User: A binder has to displace water from a site where greasy and charged side chains lie close together. How can a 72-residue minibinder do that on the SMP-30/gluconolaconase/LRE domain-containing protein from Burkholderiales?

Target: MADGVTVSNGLGWSPDGRTMYWTDTTSHTIHALDMDAHDGSVSRRRVFASFPLKQAGQPLEGYGGRPDGAAVDVEGCYWVAMFEGQRVLRLSPAGEVLREIRLPVRCPTMPCFGGADLKTLYITTAREKRPAEELAAQPLAGCVLALEVDVPGLPAQFALG

Starting binder: QRLERFRVFKFDFKDKRLGEQLPGDLAVLDDVDFDEDEKRYSAKIEDADGNKEVLVVDVDDDGNQFVRVEPA

This is the structural model for those sequences.
């Protein structure tokens, strides 16, 4: 058990329980920490992946988004919603982008795995406080999207209990 | 930007309608239930093979939504 660590953004664990992830959405940085299998303590915090900040005046076209909710699959890959980036990314254990899923909605918030084989990726999306022009152009904002993926996710009890 | 085909689920969190069909591969949700004590919506859905699941959406005091899927 990881004492004193409760993070709502991008929290996840590797399949072997030895790596914990969390996301600092504002800094556009995902961190990884080593987790001790016996006592749940964490150490060796490092940058797992980092993404460009939105520049002042930058239009949303071309902005990659900021990391928000996430889930981990059985291969230890980290799937993260890029809020305002209109995409979900699958990152390797080394932080490399392995897959980019482009969305019909600017603001994904959290992926999660379901289906009997855990190969259905559900993606929540936001519409609250979005500009009217965006909502008119993207009528699916606020809906939950689902698609089939090739690698199963971890069971929910393993990821968060 | 339309590289993937998605199934789409629309929740009406204010009045538990049976669901509305939207563009794309939309699944119609038969029942959306709201547990006022837990501030939790739940809906029966089907995976791609037709197996029953429950999509659960927790809503915090700020209106943020958190999603998980549970077996039916």
């Amino acid at each position: 058990m990881a004492d004193g660590v409760t993070v709502s953004n991008g929290l996840g664990w590797s399949p072997d329980g030895r790596t914990m992830y969390w996301t600092d959405t504002t800094s556009h940085t995902i961190h990884a920490l080593d987790m001790d299998a016996h006592d749940g303590s964490v150490s060796r915090r490092r940058v797992f992946a980092s993404f460009p900040l939105k520049q002042a005046g930058q239009p949303l076209e071309g902005y990659g988004g900021r990391p928000d909710g996430a889930a981990v699959d059985v291969e230890g890959c980290y799937w993260v919603a890029m809020f305002e980036g209109q995409r979900v990314l699958r990152l390797s254990p080394a932080g490399e982008v392995l897959r980019e899923i482009r969305l019909p909605v600017r603001c994904p918030t959290m992926p999660c795995f379901g289906g009997a084989d855990l190969k259905t990726l559900y993606i929540t999306t936001a519409r609250e406080k979005r500009p009217a022009e965006e909502l008119a152009a993207q009528p699916l904002a606020g809906c939950v999207l689902a698609l089939e993926v090739d690698v199963p996710g971890l069971p929910a009890q393993f990821a968060l209990g | 930007q339309r590289l993937e085909r998605f199934r789409v689920f629309k929740f009406d969190f204010k009045d538990k309608r049976l669901g509305e069909q939207l563009p794309g591969d939309l699944a119609v949700l038969d029942d959306v239930d709201f547990d006022e004590d837990e501030k939790r919506y739940s809906a029966k859905i089907e995976d791609a093979d037709g197996n029953k699941e429950v999509l659960v959406v927790d809503v915090d005091d700020d209106g943020n939504q958190f999603v998980r899927v549970e077996p039916a």

Reply: In principle, by matching shape and replacing lost hydrogen bonds. All structures and binding effects here are computed, not measured. The starting binder has no reliable placement on the target, so its contacts are unknown.

User: Does p.Ala48Val, in a binder loop, make a better binder?

Reply: No, the two are predicted to be on par. A slightly larger greasy side chain leaves the placement unresolved.

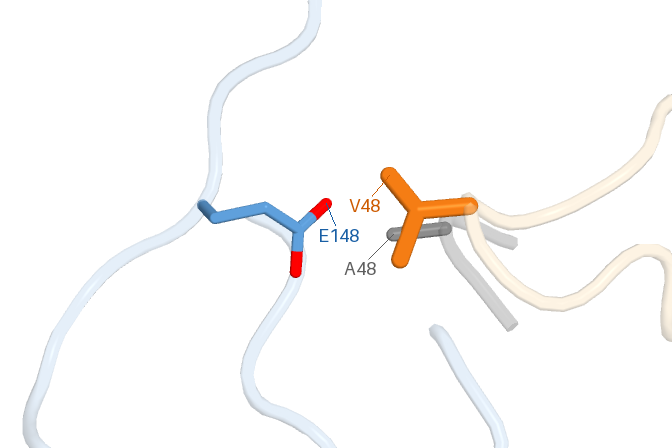
Binder p.Ala48Val near target Glu148, with the old side chain gray, the new one orange and target residues blue. The close-ups each come from a single predicted structure, whose polar contacts are dashed; the text goes by what most predictions agree on, which may be fewer bonds.

User: Suppose p.Phe6Tyr + p.Arg7Gln + p.Asn51Gln is present. Does the binder become poorer?

Reply: Yes, it is predicted to be poorer. The placement remains uncertain, so contacts cannot explain why.

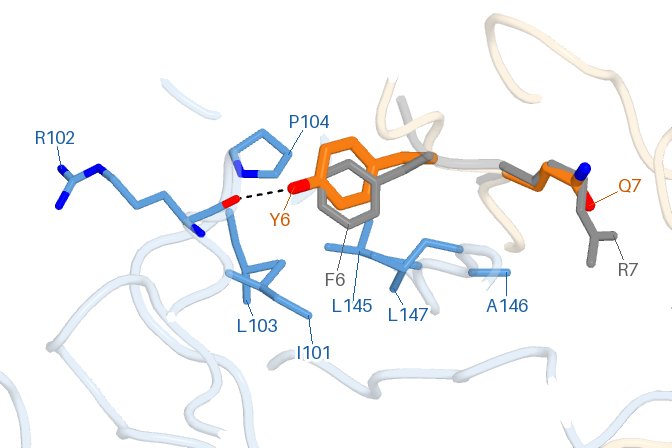
Binder p.Phe6Tyr and p.Arg7Gln with target Ile101, Leu103, Leu145 and Ala146.

User: If the starting binder acquires p.Ala48Lys, which way does binding move?

Reply: Upward, the predictions say. A definite pose emerges, with Lys48 forming a salt bridge to target Asp117 and resting against target Glu148. Positive charge probably suits this acidic patch, offering what valine cannot. This becomes the best design so far.

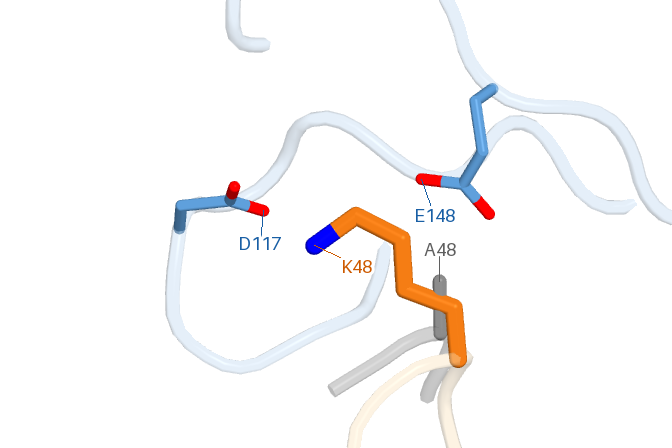
Binder p.Ala48Lys with target Asp117 and Glu148.

User: Binder Leu18, in the second strand, has no lasting target contact. Does p.Leu18Met gain or lose affinity?

Reply: Neither; predicted affinity is about the same. Methionine only grazes target Arg127, and the replacement is not kept.

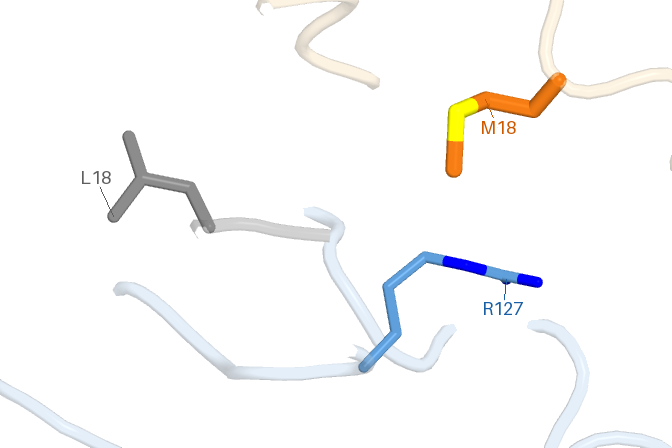
Binder p.Leu18Met near target Arg127, with the old binder laid onto the new pose.

User: Binder Gln1 brushes target Arg102, while Leu22 and Ile45 lie against target Leu140 and Tyr122. Is p.Gln1Tyr + p.Leu22Glu + p.Ile45Phe better than the best design so far?

Reply: No, it is predicted to be poorer, and the pose becomes uncertain. A charge beside leucine or crowding at tyrosine could be responsible, but neither is isolated.

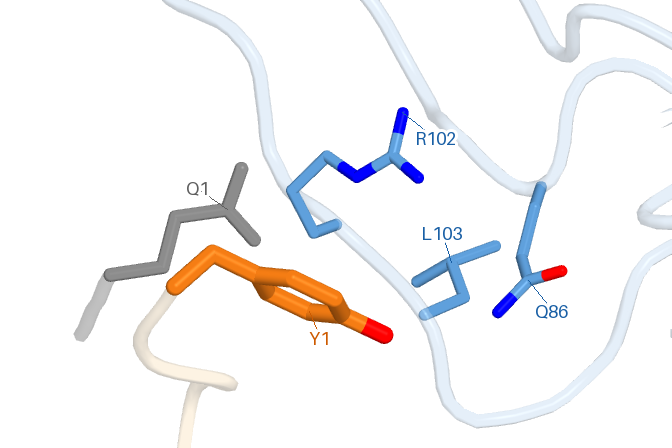
Binder p.Gln1Tyr with target Gln86, Arg102 and Leu103.

User: Arg7, in the binder's first strand, lies against target Ala146, pairs with its backbone and forms a salt bridge to target Glu148. Would p.Arg7Trp make the binder poorer?

Reply: Yes, poorer in the predictions, with no dependable pose. Tryptophan is bulky and neutral, so it probably cannot replace arginine's attraction to the acidic patch.

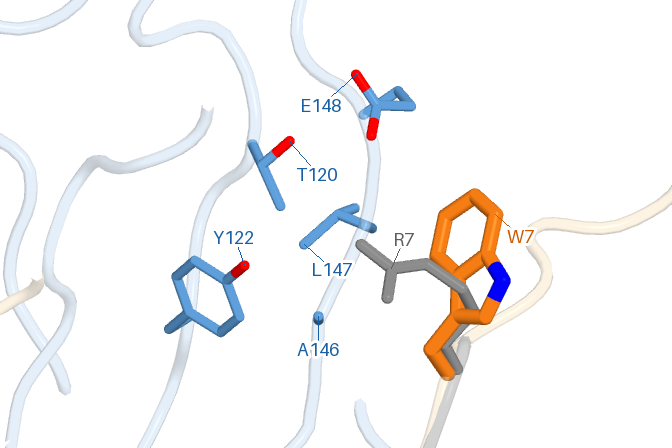
Binder p.Arg7Trp with target Tyr122, Ala146 and Glu148.

User: Glu53, in the binder's sixth strand, hydrogen-bonds to target Tyr122 and to the backbone of target Gly115, against which it rests. Where does p.Glu53His take binding?

Reply: Downward, as modelled, and the placement turns uncertain. A histidine ring probably cannot accept both hydrogen bonds as the carboxylate does.

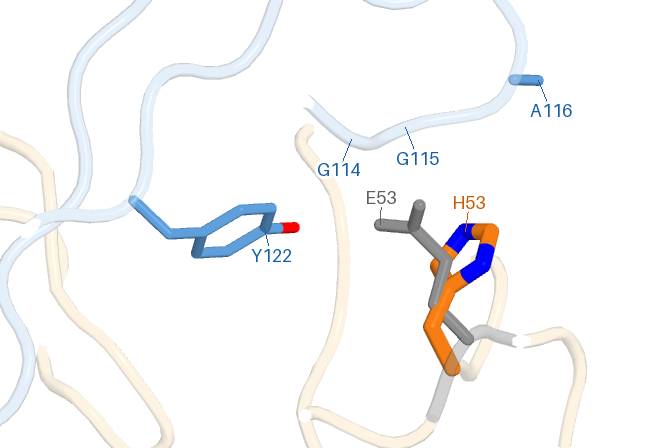
Binder p.Glu53His with target Gly115 and Tyr122.

User: Binder Phe6 nestles among target Ile101, Leu103, Pro104, Leu145 and Leu147. Binder Phe11 covers target Val144, and Glu70 has no steady partner. Does p.Phe6Leu + p.Phe11Glu + p.Glu70Gln gain or lose affinity?

Reply: It loses predicted affinity, along with a reliable pose. Removing both rings from greasy surfaces is a plausible cause, though their shares cannot be separated.

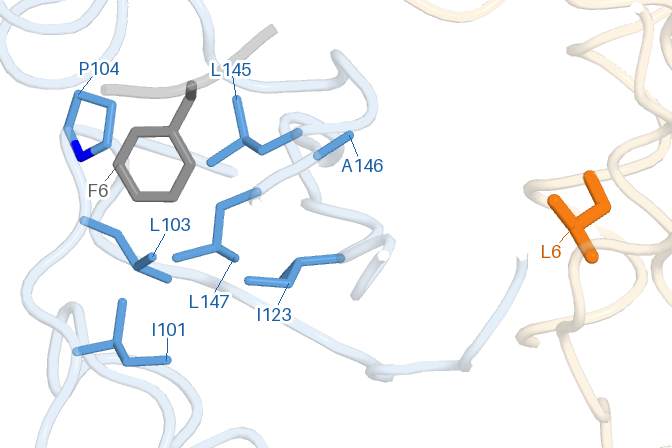
Binder p.Phe6Leu with target Ile101, Leu103, Leu145 and Leu147, the variant laid onto the earlier design's pose.

User: Leu26, in the binder's third strand, makes no lasting target contact. Is p.Leu26Ser better?

Reply: No, they are computed to be on par. Serine makes no steady contact either, and leucine stays.

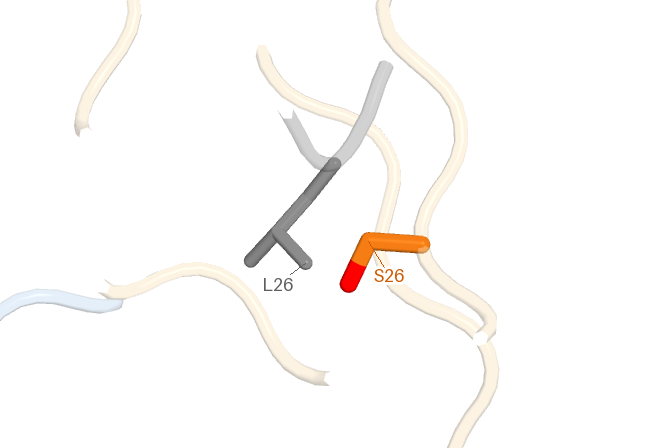
Binder p.Leu26Ser, with the old binder laid onto the new pose and no target residue close enough to draw.

User: In the binder's seventh strand, Gln65 has no steady partner and Val67 meets target Cys112 and Thr124. With p.Gln65Met + p.Val67Pro, is the binder poorer?

Reply: No, it is predicted to be far better, and both replacements carry forward. Met65 reaches target Thr124, while Pro67 keeps valine's contacts and adds target Met110. Binder Arg7 stops resting against target Ala146. Broader nonpolar contact may explain the gain, but neither replacement can take sole credit.

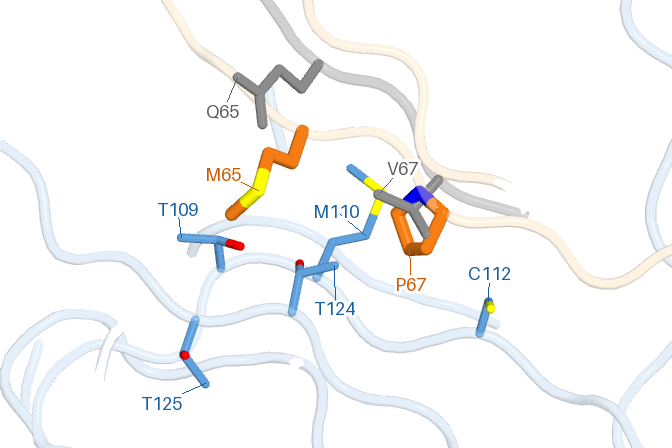
Binder p.Gln65Met and p.Val67Pro with target Met110, Cys112 and Thr124.

User: Binder Arg7 still pairs with the backbone of target Ala146, Glu38 has no steady partner, and Arg68 skims target Cys112. Which way does p.Arg7Gln + p.Glu38Leu + p.Arg68Ser move binding?

Reply: Downward, by prediction. Contacts at those positions persist, but the pose shifts and binder Lys48 loses a salt bridge it has by now formed with target Glu148. Reduced positive charge may contribute.

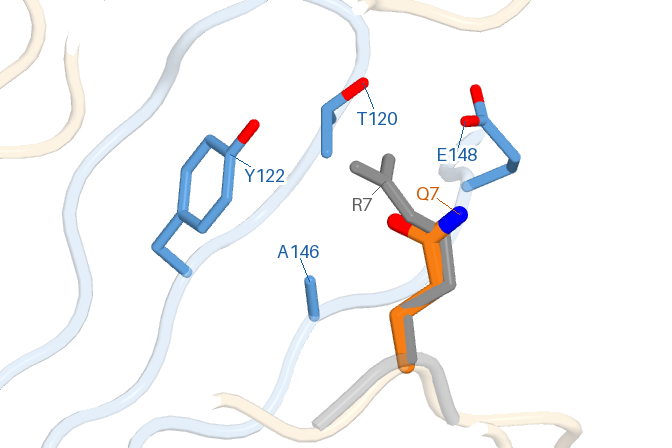
Binder p.Arg7Gln with target Tyr122, Ala146 and Glu148.

User: Ala27, in the binder's third strand, has no lasting target contact. Does p.Ala27Leu gain or lose affinity?

Reply: It loses predicted affinity. Leucine finds no partner either, so the contacts do not explain this.

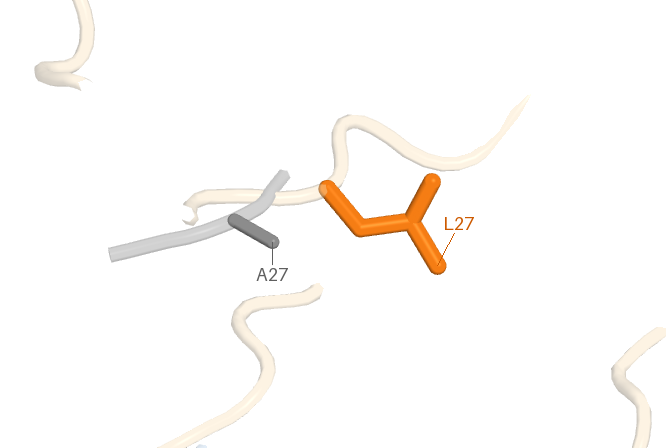
Binder p.Ala27Leu, with no target residue close enough to draw.

User: Binder Arg2 has no steady partner, and Phe11 sits against target Val144. Is p.Arg2Phe + p.Phe11Val better?

Reply: No, it is predicted to be far poorer. Phe2 finds no partner, Val11 merely brushes target Gly142, and binder Lys48 loses its bridge to target Glu148. Valine may be too short to cover Val144, though losing Arg2's charge could also matter.

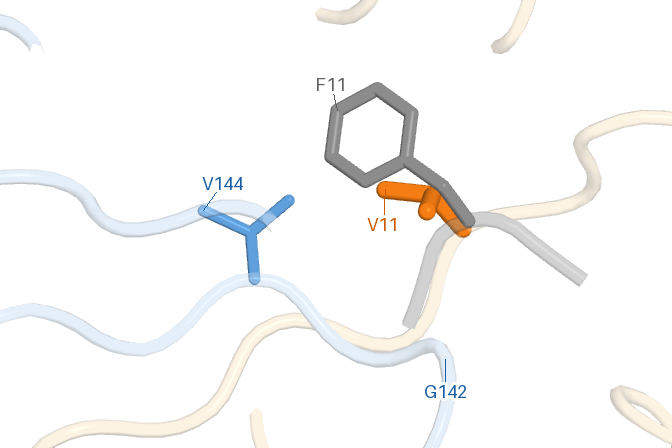
Binder p.Phe11Val with target Gly142 and Val144.

User: Binder Gly19 and Asp62 lack steady partners, and Met65 leans on target Thr124. Suppose p.Gly19Thr + p.Asp62Asn + p.Met65Lys is present. Is the binder poorer?

Reply: No, far better in the predictions, and all three carry forward. Lys65 forms a salt bridge with target Glu128, and binder Glu53 regains its hydrogen bond to target Tyr122. Thr19 and Asn62 make no lasting contact. The bridge is a plausible contributor, but is not isolated.

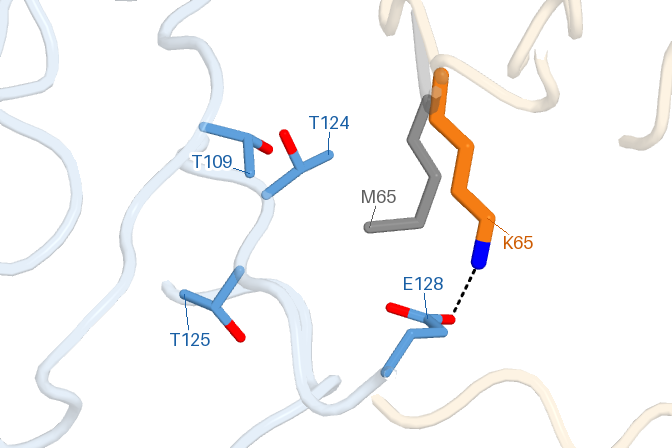
Binder p.Met65Lys with target Thr124, Thr125 and Glu128.

User: Lys10, in the binder's first strand, lies along target Cys143. Which direction does binding take with p.Lys10Glu?

Reply: Sharply downward, as computed. Glutamate only just reaches Cys143. Its shorter chain probably covers less surface, and the charge reversal may be unfavorable near the target's acidic residues.

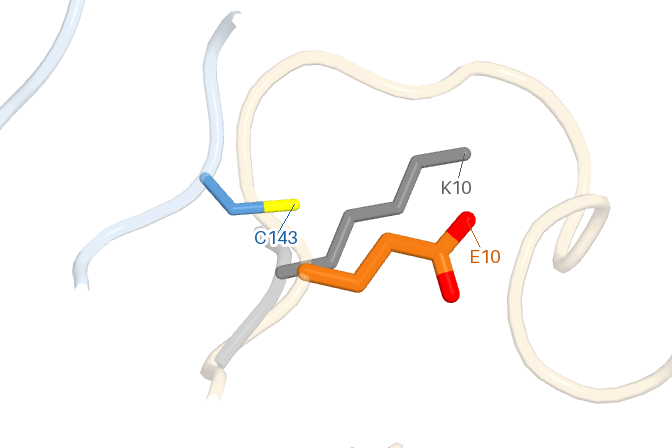
Binder p.Lys10Glu with target Cys143.

User: Phe66, in the binder's seventh strand, contacts target Val7, Ser8 and Met110. Does p.Phe66Arg gain or lose affinity?

Reply: It gains predicted affinity and becomes the best design so far. Arg66 keeps only the Met110 contact, but neighboring Lys65 now rests on target Thr124 and hydrogen-bonds to the backbone of target Thr125. The strand may settle better, or the added positive charge may help.

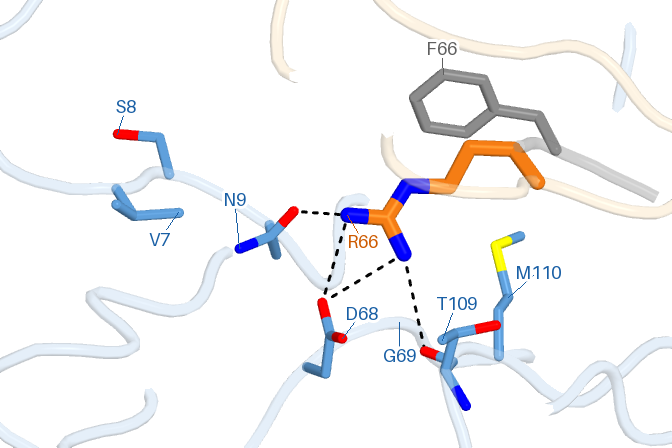
Binder p.Phe66Arg with target Val7, Ser8, Asp68 and Met110.

User: Binder Arg7 retains its backbone bond to target Ala146. Is p.Arg7Gln alone better?

Reply: No, it is predicted to be far poorer. The backbone bond survives, and binder Leu55 even gains contact with target Tyr122, so contacts do not explain the drop. Longer-range attraction to the acidic patch would fit the losses with both glutamine and tryptophan.

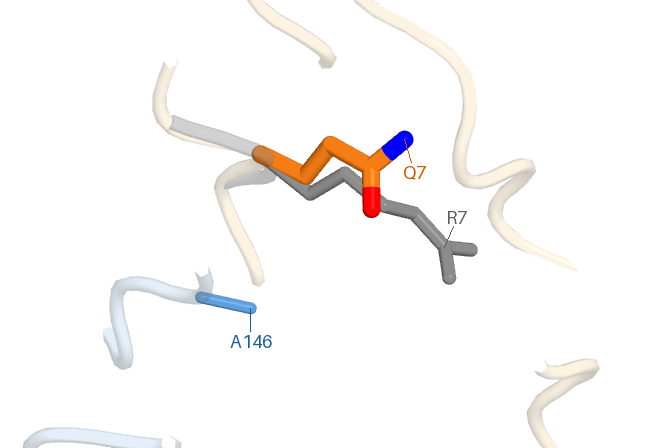
Binder p.Arg7Gln with target Ala146.

User: Lys16, in the binder's second strand, has no steady target contact. Would p.Lys16Gly make the binder poorer?

Reply: Yes, far poorer as modelled. Gly16 has no partner either. Binder Leu55 leaves target Val144, while Lys65 gains hydrogen bonds with target Thr124 and Gly142. Glycine may loosen the strand, and it also removes a positive charge.

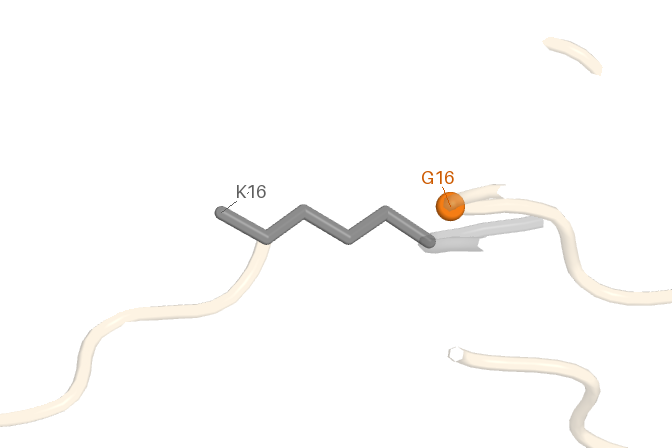
Binder p.Lys16Gly, with no target residue close enough to draw.

User: Binder Arg7 pairs with target Ala146, and Asn64, in the seventh strand, grazes target Asn9. Where does p.Arg7Gln + p.Asn64Lys take binding?

Reply: Steeply downward, the predictions say. Gln7 keeps the backbone bond. Lys64 hydrogen-bonds to target Asn9, touches target Thr109 and forms a salt bridge with target Asp68, while binder Lys65 trades its bond to target Thr125 for others. These contacts do not rescue p.Arg7Gln, and Lys64's own effect remains unknown.

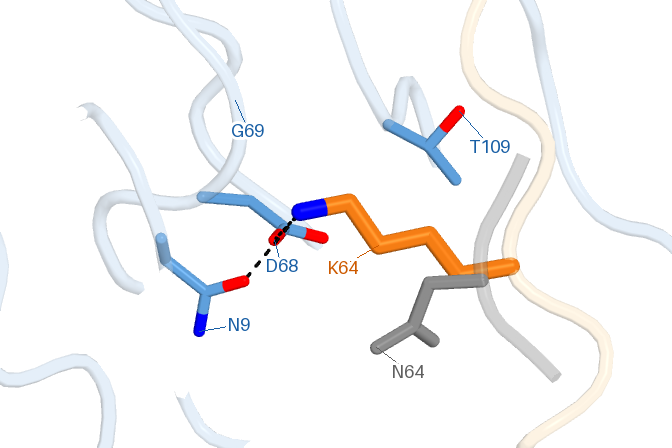
Binder p.Asn64Lys with target Asn9, Asp68 and Thr109.

User: Which design is best overall?

Reply: The one carrying p.Gly19Thr + p.Ala48Lys + p.Asp62Asn + p.Gln65Lys + p.Phe66Arg + p.Val67Pro. It is predicted to bind far better than the start, with a confidently modelled interface.

Final binder: QRLERFRVFKFDFKDKRLTEQLPGDLAVLDDVDFDEDEKRYSAKIEDKDGNKEVLVVDVDDNGNKRPRVEPA

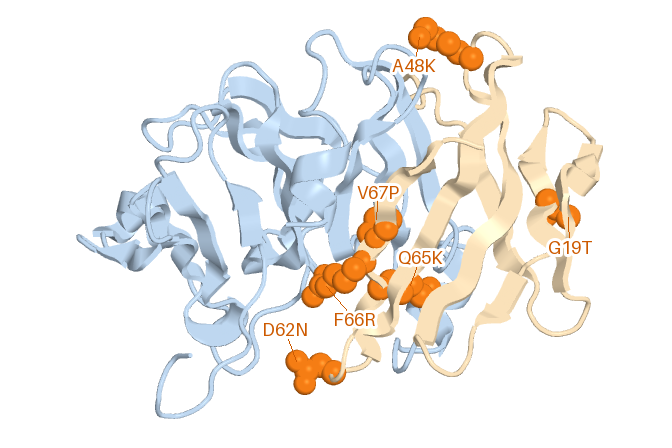
The whole final complex, with the target pale blue, the binder pale orange and side chains that differ from the start as orange spheres.

User: What does this target want from a binder?

Reply: The predictions favor strand pairing, with binder Arg7 and Phe9 bonded to the backbones of target Ala146 and Val144. Around that, they favor nonpolar cover: binder Phe6 in the patch around target Leu103 and Leu145, Phe11 and Leu55 on target Val144, and Phe9, Ile45 and Val69 on target Tyr122.

They also favor long, positive side chains on the binder: Lys48 bridging target Asp117 and Glu148, Arg7 nearby, and Lys10 along target Cys143. Binder Glu53 supplies a carboxylate for target Gly115 and Tyr122. Binder Lys65, Arg66 and Pro67 together cover the surface around target Met110 and Thr124, though Lys65's bridge to Glu128 is absent from the final model.

The predictions discourage neutralizing binder Arg7, reversing Lys10's charge or putting histidine at 53, and, less certainly, shrinking the rings at 6 and 11. Leucine at 27 and glycine at 16 are also disfavored, so a position without target contacts is not necessarily free to change.